Editing a nanobody against a DUF493 domain-containing protein

The starting design is a 124-residue nanobody, numbered sequentially along its chain: QVQLVESGGGLVQAGDSLRLACAASGITSSISLIGWFRQAPGKEREYIARIIVEYGITYYADSVKGRYTISRDNAKNTAYLQMNSLKPEDTANYYCAADTNGVLSKNENKYDYWGQGTQVTVSS

Its target is a DUF493 domain-containing protein from Ignavibacteriota, possibly just one domain of it: MIIGEGNKKPNIEYPCKWTFKVIGNDLEKMIAAMEEVSTGFDYEITSSNISKKGNYFSMNLIVLLNSDTERISIYNLLSERPCIKYIL

Folding the sequences together gives this model.
């Protein structure tokens, strides 16, 4: 077997479950945003330890994705929401 | 384990109100989410409401928004569904369901604990 390039970027094989770690300042608005953006997808939102330090909340949005296009689209739509400050 | 028992169903007339209760027993401290579903004859089960237990954050399906209110009595481990302005199309078997894994989902398959259902019939 040959490893000609010696450095290959990881493949993401679809379909796959992808986790967006969503951080924001208004839990109810964040949940509403995550549900709206994920309409039509198979998704879950997990409860996690919610930090009040600096009035930020952290939630996981887990989505079954079929392509990089879908992943990037969800990321961009979430990032447009004022209540969402970071997506990791 | 968690057990759920619904009560409060019955026969009412259009325009009436009805309050359903979902009493939880067992390891109730593990319940993170309580949802309400309904199933009319010949139709798929419909997700209609939920409450996130820790924060009291609610959600309502468009079909019931403004008419139904979900609430919880923390001391009694009981959730309630107040149904106002009932219509014949609200006729269904109503189920409460609980999640203990901290997973928020509209998908009925993600709820591990279910009540037996309580029938609501709304006559015209």
């Amino acid at each position: 077997m040959i490893i000609g390039e010696g450095n290959k970027k990881p493949n993401i094989e679809y379909p796959c479950k992808w986790t967006f770690k969503v951080i924001g300042n208004d839990l109810e608005k964040m949940i509403a945003a995550m549900e709206e953006v994920s309409t039509g997808f198979d998704y879950e939102i997990t409860s996690s330890n919610i930090s009040k330090k600096g009035n930020y909340f952290s939630m996981n949005l887990i989505v079954l994705l079929n392509s990089d296009t879908e992943r990037i689209s969800i990321y961009n739509l979430l990032s447009e929401r004022p209540c969402i400050k970071y997506i990791l | 384990q968690v057990q759920l028992v619904e009560s409060g169903g019955g026969l009412v007339q259009a325009g009436d109100s009805l309050r359903l209760a979902c009493a939880a027993s067992g390891i109730t401290s593990s319940i993170s989410l309580i949802g309400w579903f309904r199933q009319a004859p010949g139709k798929e089960r419909e997700y209609i409401a939920r409450i996130i237990v820790e924060y009291g954050i609610t959600y309502y399906a468009d079909s019931v928004k403004g008419r139904y209110t979900i609430s919880r009595d923390n001391a009694k481990n009981t959730a309630y569904l107040q149904m106002n302005s009932l219509k014949p199309e609200d006729t269904a078997n109503y189920y409460c369901a609980a999640d203990t894994n901290g997973v928020l989902s509209k998908n009925e398959n993600k709820y591990d604990y279910w009540g037996q259902g309580t029938q609501v019939t709304v006559s015209s």

Every structure and effect described here is computed, not measured.

The nanobody sits against a helix and a neighbouring strand. In CDR2, Arg50 forms a salt bridge with the target's Glu35, while Tyr55 and Ile57 lie against the target's Leu27. In CDR3, Gly102 and Leu104 make backbone hydrogen bonds with the target's Ser47 and Ile45, and Val103 and Lys110 meet its Glu44. Each candidate edits the incumbent, the best design so far, and is compared with it.

Candidate 1. Ile52Lys changes a CDR2 residue that only grazes Ile31 on the target's helix. Predicted affinity decreases sharply, and the complex cannot be modelled reliably. A charge is probably unwelcome beside this hydrophobic side chain.

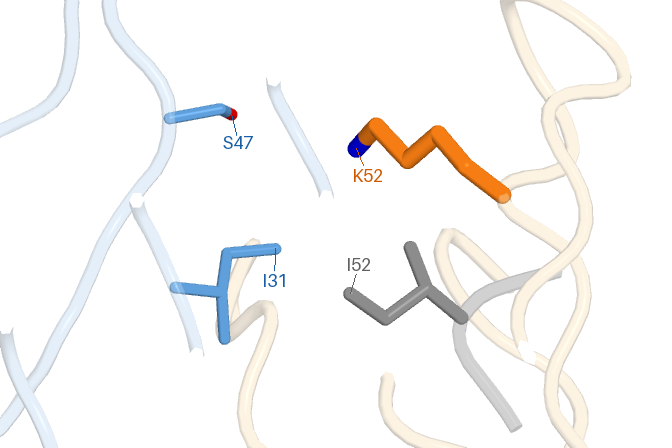
Ile52Lys beside target Ile31 and Ser47, with the old side chain gray, the new one orange and target residues blue. Dashes in these pictures mark polar contacts in a single prediction; the description keeps to bonds found in a majority of the models.

Candidate 2. Ile52Phe puts an aromatic ring at the same light contact with the target's Ile31. The edit is predicted to impair binding. No dependable pose emerges to explain why, but extra hydrophobic bulk alone does not seem to help.

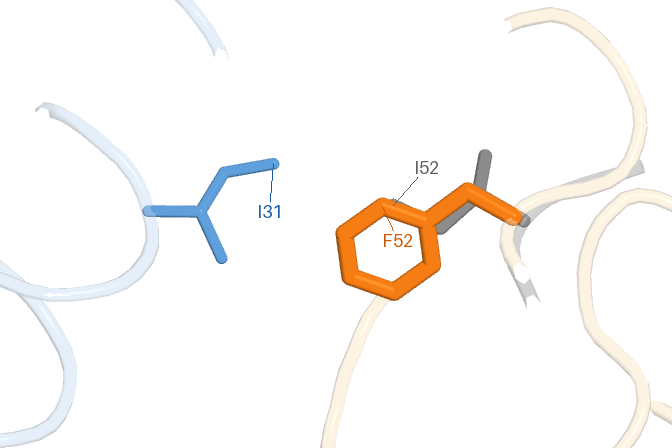
Ile52Phe with target Ile31.

Candidate 3. Arg50Ser shortens the CDR2 residue that forms a salt bridge with the target's Glu35. Predicted affinity is lower, and the nanobody's placement becomes uncertain. Serine has neither arginine's reach nor its charge, so losing the bridge is the likely cost.

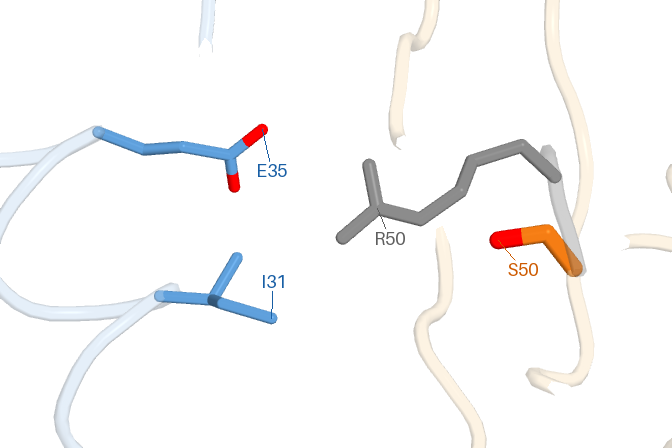
Arg50Ser with target Ile31 and Glu35.

Candidate 4. Tyr55Asp replaces a CDR2 ring resting on the target's Leu27 and Ile50. This is predicted to be very harmful, leaving no trustworthy pose. A small carboxylate would cover those hydrophobic side chains poorly and be costly to shield from water.

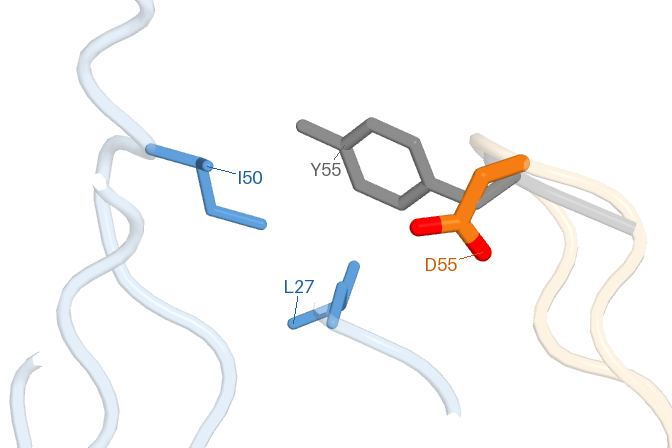
Tyr55Asp laid onto the earlier design's pose, with target Leu27 and Ile50.

Candidate 5. Ile57Arg alters the CDR2 residue lying against the target's Leu27 and Glu28. Predicted affinity decreases, and the binding geometry is unresolved. Although arginine could in principle pair with the glutamate, a compact nonpolar contact seems to matter more.

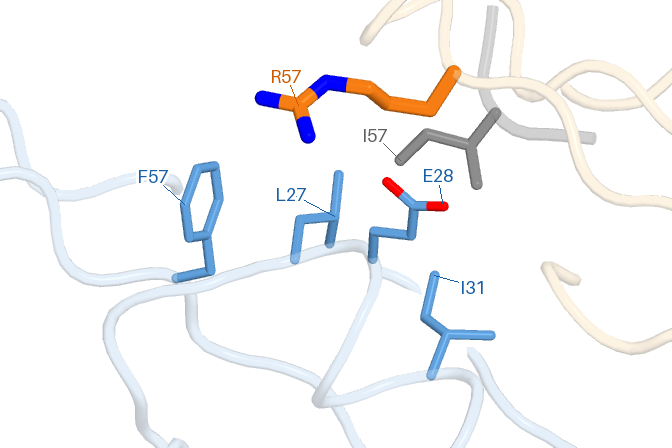
Ile57Arg with target Leu27, Glu28, Ile31 and Phe57.

Candidate 6. Ile57Thr keeps a branched side chain beside the target's Leu27 and Glu28, but makes it smaller and more polar. It is predicted to be harmful, again without a reliable pose. Threonine probably offers too little hydrophobic surface to stand in for isoleucine.

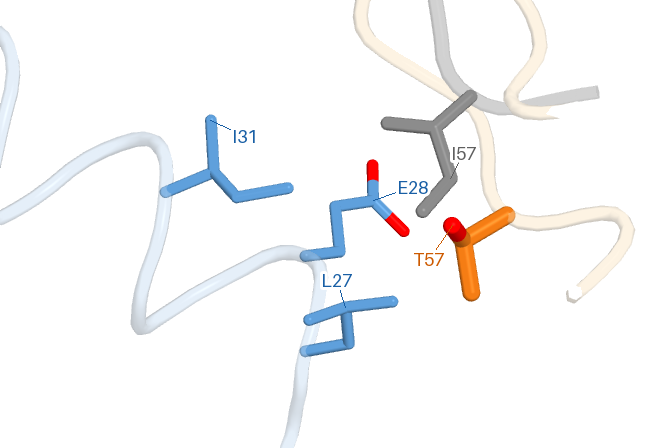
Ile57Thr with target Leu27, Glu28 and Ile31.

Candidate 7. Tyr55Trp enlarges the ring that covers the target's Leu27 and Ile50. The swap is predicted to be harmless but brings no clear gain, so the starting design remains the incumbent. Tryptophan touches the same residues, suggesting that either broad aromatic face serves.

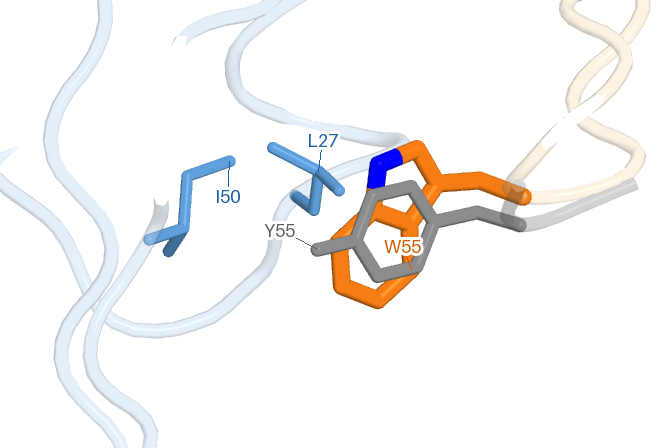
Tyr55Trp with target Leu27 and Ile50.

Candidate 8. Ile52Tyr places a phenol where isoleucine brushes the target's Ile31. Predicted affinity increases greatly, and this becomes the incumbent. Tyr52 rests more fully against Ile31. In CDR3, Leu104 now reaches the target's Thr46, and Ser105 touches and hydrogen-bonds to its Glu35. The gain may come from the whole interface settling differently, though the contacts do not explain why tyrosine helps where phenylalanine does not.

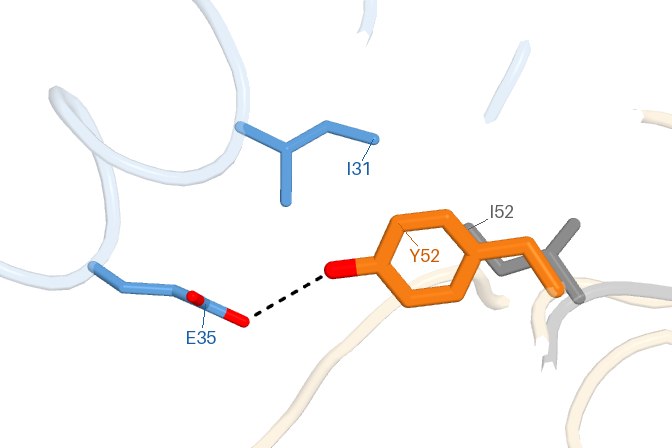
Ile52Tyr with target Ile31 and Glu35.

Candidate 9. Lys106Tyr changes a CDR3 lysine that lies along the target's Glu44 and forms a salt bridge with it. Predicted affinity is far lower, with no convincing pose. A rigid, neutral ring is probably a poor substitute for a flexible, positive chain beside this acidic residue.

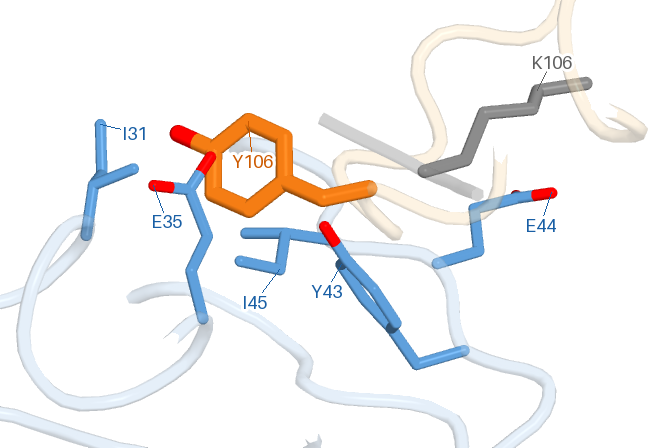
Lys106Tyr laid onto the earlier design's pose, with target Ile31, Glu35, Tyr43, Glu44 and Ile45.

Candidate 10. Leu104Asp edits a CDR3 residue that touches the target's Ile45, Thr46, Ser47 and Met59 and pairs with the Ile45 backbone. It is predicted to impair binding severely, and the pose is no longer dependable. Aspartate could still make the backbone bond, so the likely problem is a charge where leucine supplies hydrophobic packing.

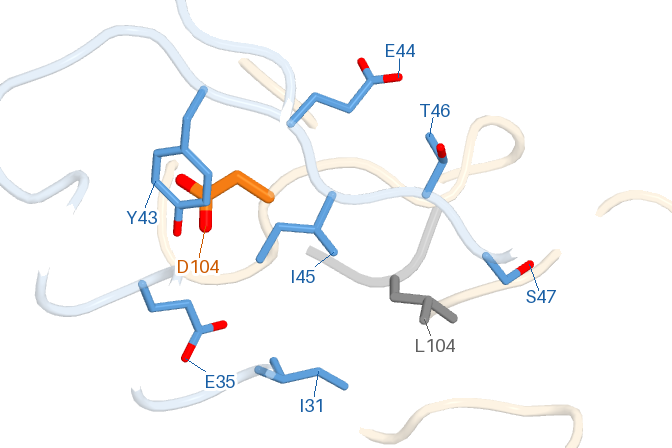
Leu104Asp laid onto the earlier design's pose, with target Ile31, Glu35 and Tyr43 through Ser47.

Candidate 11. Ser105Ala removes a CDR3 hydroxyl that hydrogen-bonds to the target's Glu35 and Tyr43, from a residue that also touches Ile45. The edit is predicted to improve binding and is carried forward alongside Tyr52. Ala105 still fits against Glu35 and Ile45 and keeps its backbone bond to Ile45, while neighbouring Leu104 gains contact with the target's Ile31. The hydroxyl's bonds may not repay the cost of taking it out of water, making a methyl group the better fit.

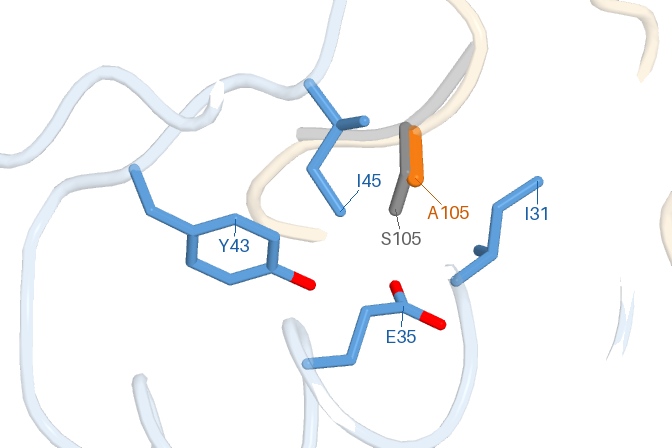
Ser105Ala with target Ile31, Glu35, Tyr43 and Ile45.

Candidate 12. Ile57Phe brings a larger hydrophobic group to the contact with the target's Leu27 and Glu28. Predicted affinity decreases steeply. The ring keeps both contacts and adds the target's Ile31, so the contacts alone do not explain the loss. Together with arginine and threonine, it suggests that isoleucine's shape matters as well as its hydrophobicity.

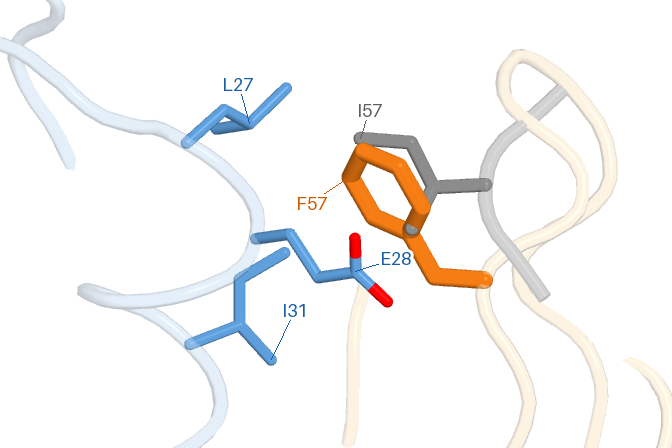
Ile57Phe with target Leu27, Glu28 and Ile31.

Candidate 13. Lys106Tyr is now made in the Ala105 incumbent, where the lysine touches the target's Glu44 without a salt bridge. The edit is predicted to be very harmful here too, and no reliable pose results. Lysine's value therefore seems to go beyond one ion pair, perhaps to its slender shape or the general attraction of an acidic surface.

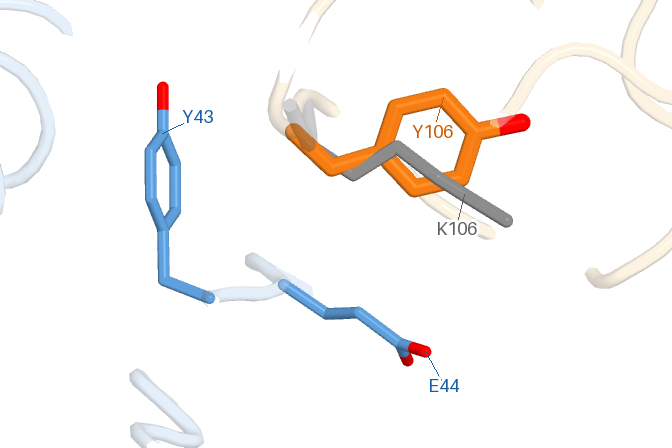
Lys106Tyr with target Tyr43 and Glu44.

Candidate 14. Ala105Gly deletes the methyl group nestled against the target's Glu35 and Ile45. Predicted affinity is much lower. The backbone bond to Ile45 survives, but both packing contacts disappear. Glycine probably leaves a gap and may also loosen the loop.

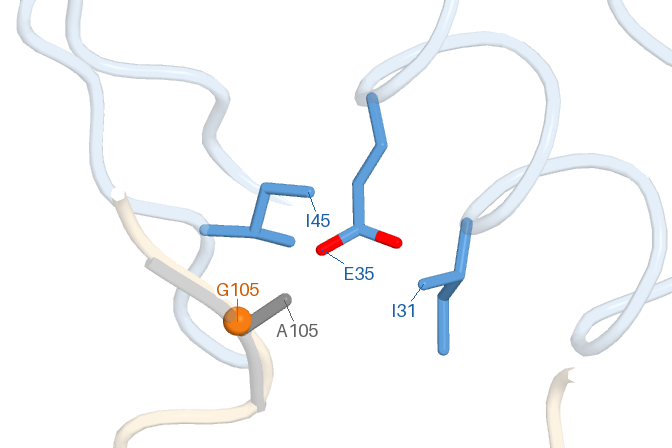
Ala105Gly with target Ile31, Glu35 and Ile45.

Candidate 15. Tyr52Ile restores the original residue where tyrosine leans on the target's Ile31. This is predicted to be helpful, giving a new incumbent that retains Ala105. Ile52 now sits properly against Ile31, although Leu104 loses its contact with that residue. The preference at position 52 thus depends on context: tyrosine is favoured with Ser105, isoleucine with Ala105. Tyr52 and Ala105 may be alternative ways of seating the nanobody, with the ring's bulk unnecessary once alanine is present.

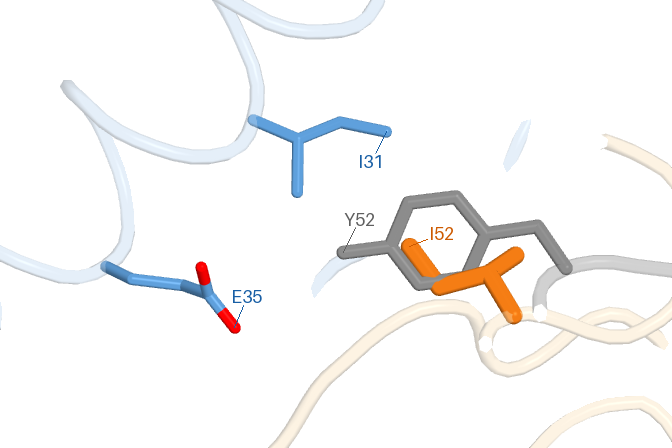
Tyr52Ile with target Ile31 and Glu35.

Candidate 16. Val103Asn makes a polar residue of the CDR3 valine resting on the target's Glu44. Predicted affinity decreases. Asparagine only skims the target's Glu44, Ile45 and Thr46. The nanobody's Tyr59 gains contacts with the target's Glu28 and Ile31, including a hydrogen bond to the Glu28 backbone. However, Ile52, Leu104 and Ala105 lose their contacts with the target's Ile31, Thr46 and Glu35, respectively. Valine probably helps hold the loop in place along the strand.

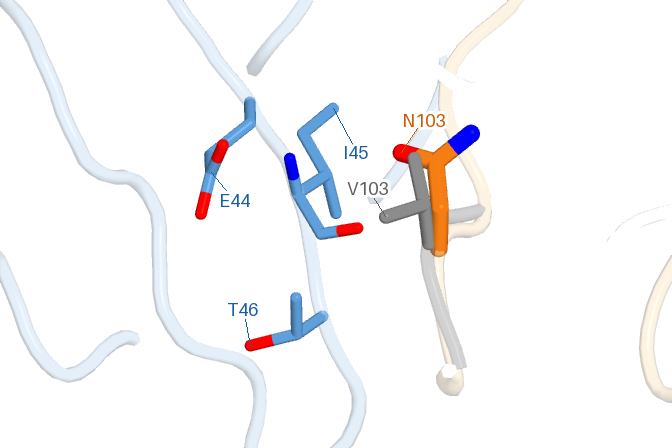
Val103Asn with target Glu44, Ile45 and Thr46.

Candidate 17. Ala105His introduces a ring where the methyl group meets the target's Glu35 and Ile45. The change is predicted to impair binding. Histidine preserves those contacts and the backbone bond, and also touches and hydrogen-bonds to the target's Tyr43. As with serine, extra hydrogen bonding brings no predicted advantage over alanine, perhaps because this snug site suits a small nonpolar group.

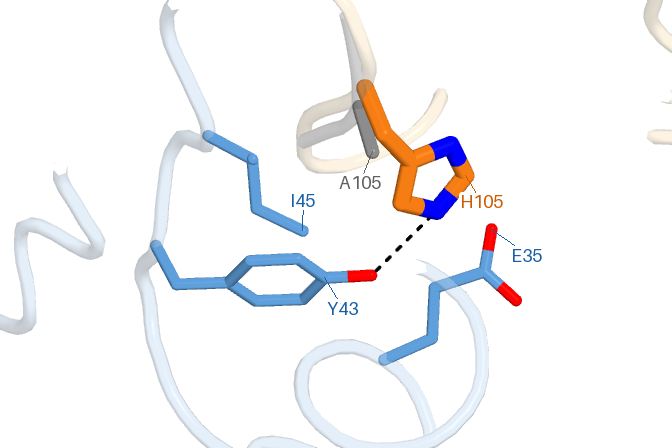
Ala105His with target Glu35, Tyr43 and Ile45.

The best design overall is candidate 15: QVQLVESGGGLVQAGDSLRLACAASGITSSISLIGWFRQAPGKEREYIARIIVEYGITYYADSVKGRYTISRDNAKNTAYLQMNSLKPEDTANYYCAADTNGVLAKNENKYDYWGQGTQVTVSS

It differs from the start only by Ser105Ala, yet its predicted affinity is far higher, and its interface is modelled with confidence.

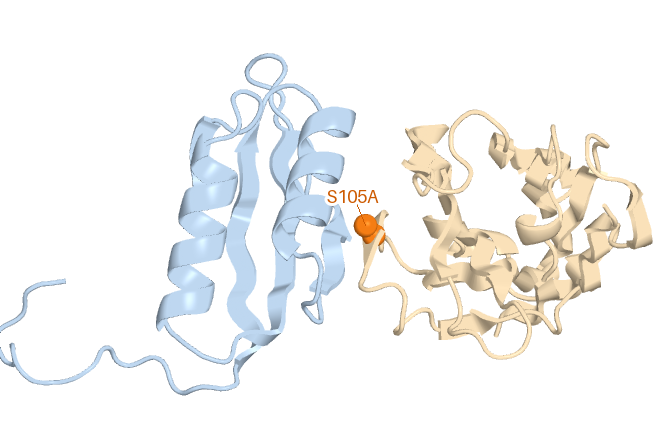
The final complex, with the target pale blue, the binder pale orange and the side chain that differs from the start shown as orange spheres.

Against the target's helix, the predictions favour a CDR2 with positively charged Arg50 opposite Glu35, isoleucine at 57 against Leu27 and Glu28, and tyrosine or tryptophan at 55 over Leu27. Position 52 covers the target's Ile31, best with isoleucine when Ala105 is present.

Along the target's strand, they favour a CDR3 with nonpolar Val103 and flexible, positive Lys106 beside Glu44, hydrophobic Leu104 against Ile45 and Met59, and a lone methyl group at 105 between Glu35 and Ile45. Backbone hydrogen bonds from positions 104 to 107 fasten the loop to the target's Ile45 and Tyr43. The nanobody's Asn107 also bonds to the target's Phe41 backbone, and Lys110 forms a salt bridge with its Asp42, though neither position was varied.

The predictions argue against putting charges on the hydrophobic contacts at 52, 55, 57 and 104, removing the charge at 50, making 103 polar, placing a bulky ring at 57, 105 or 106, or trimming 105 to glycine. On this surface, they reward side chains that fit over those that simply add contacts.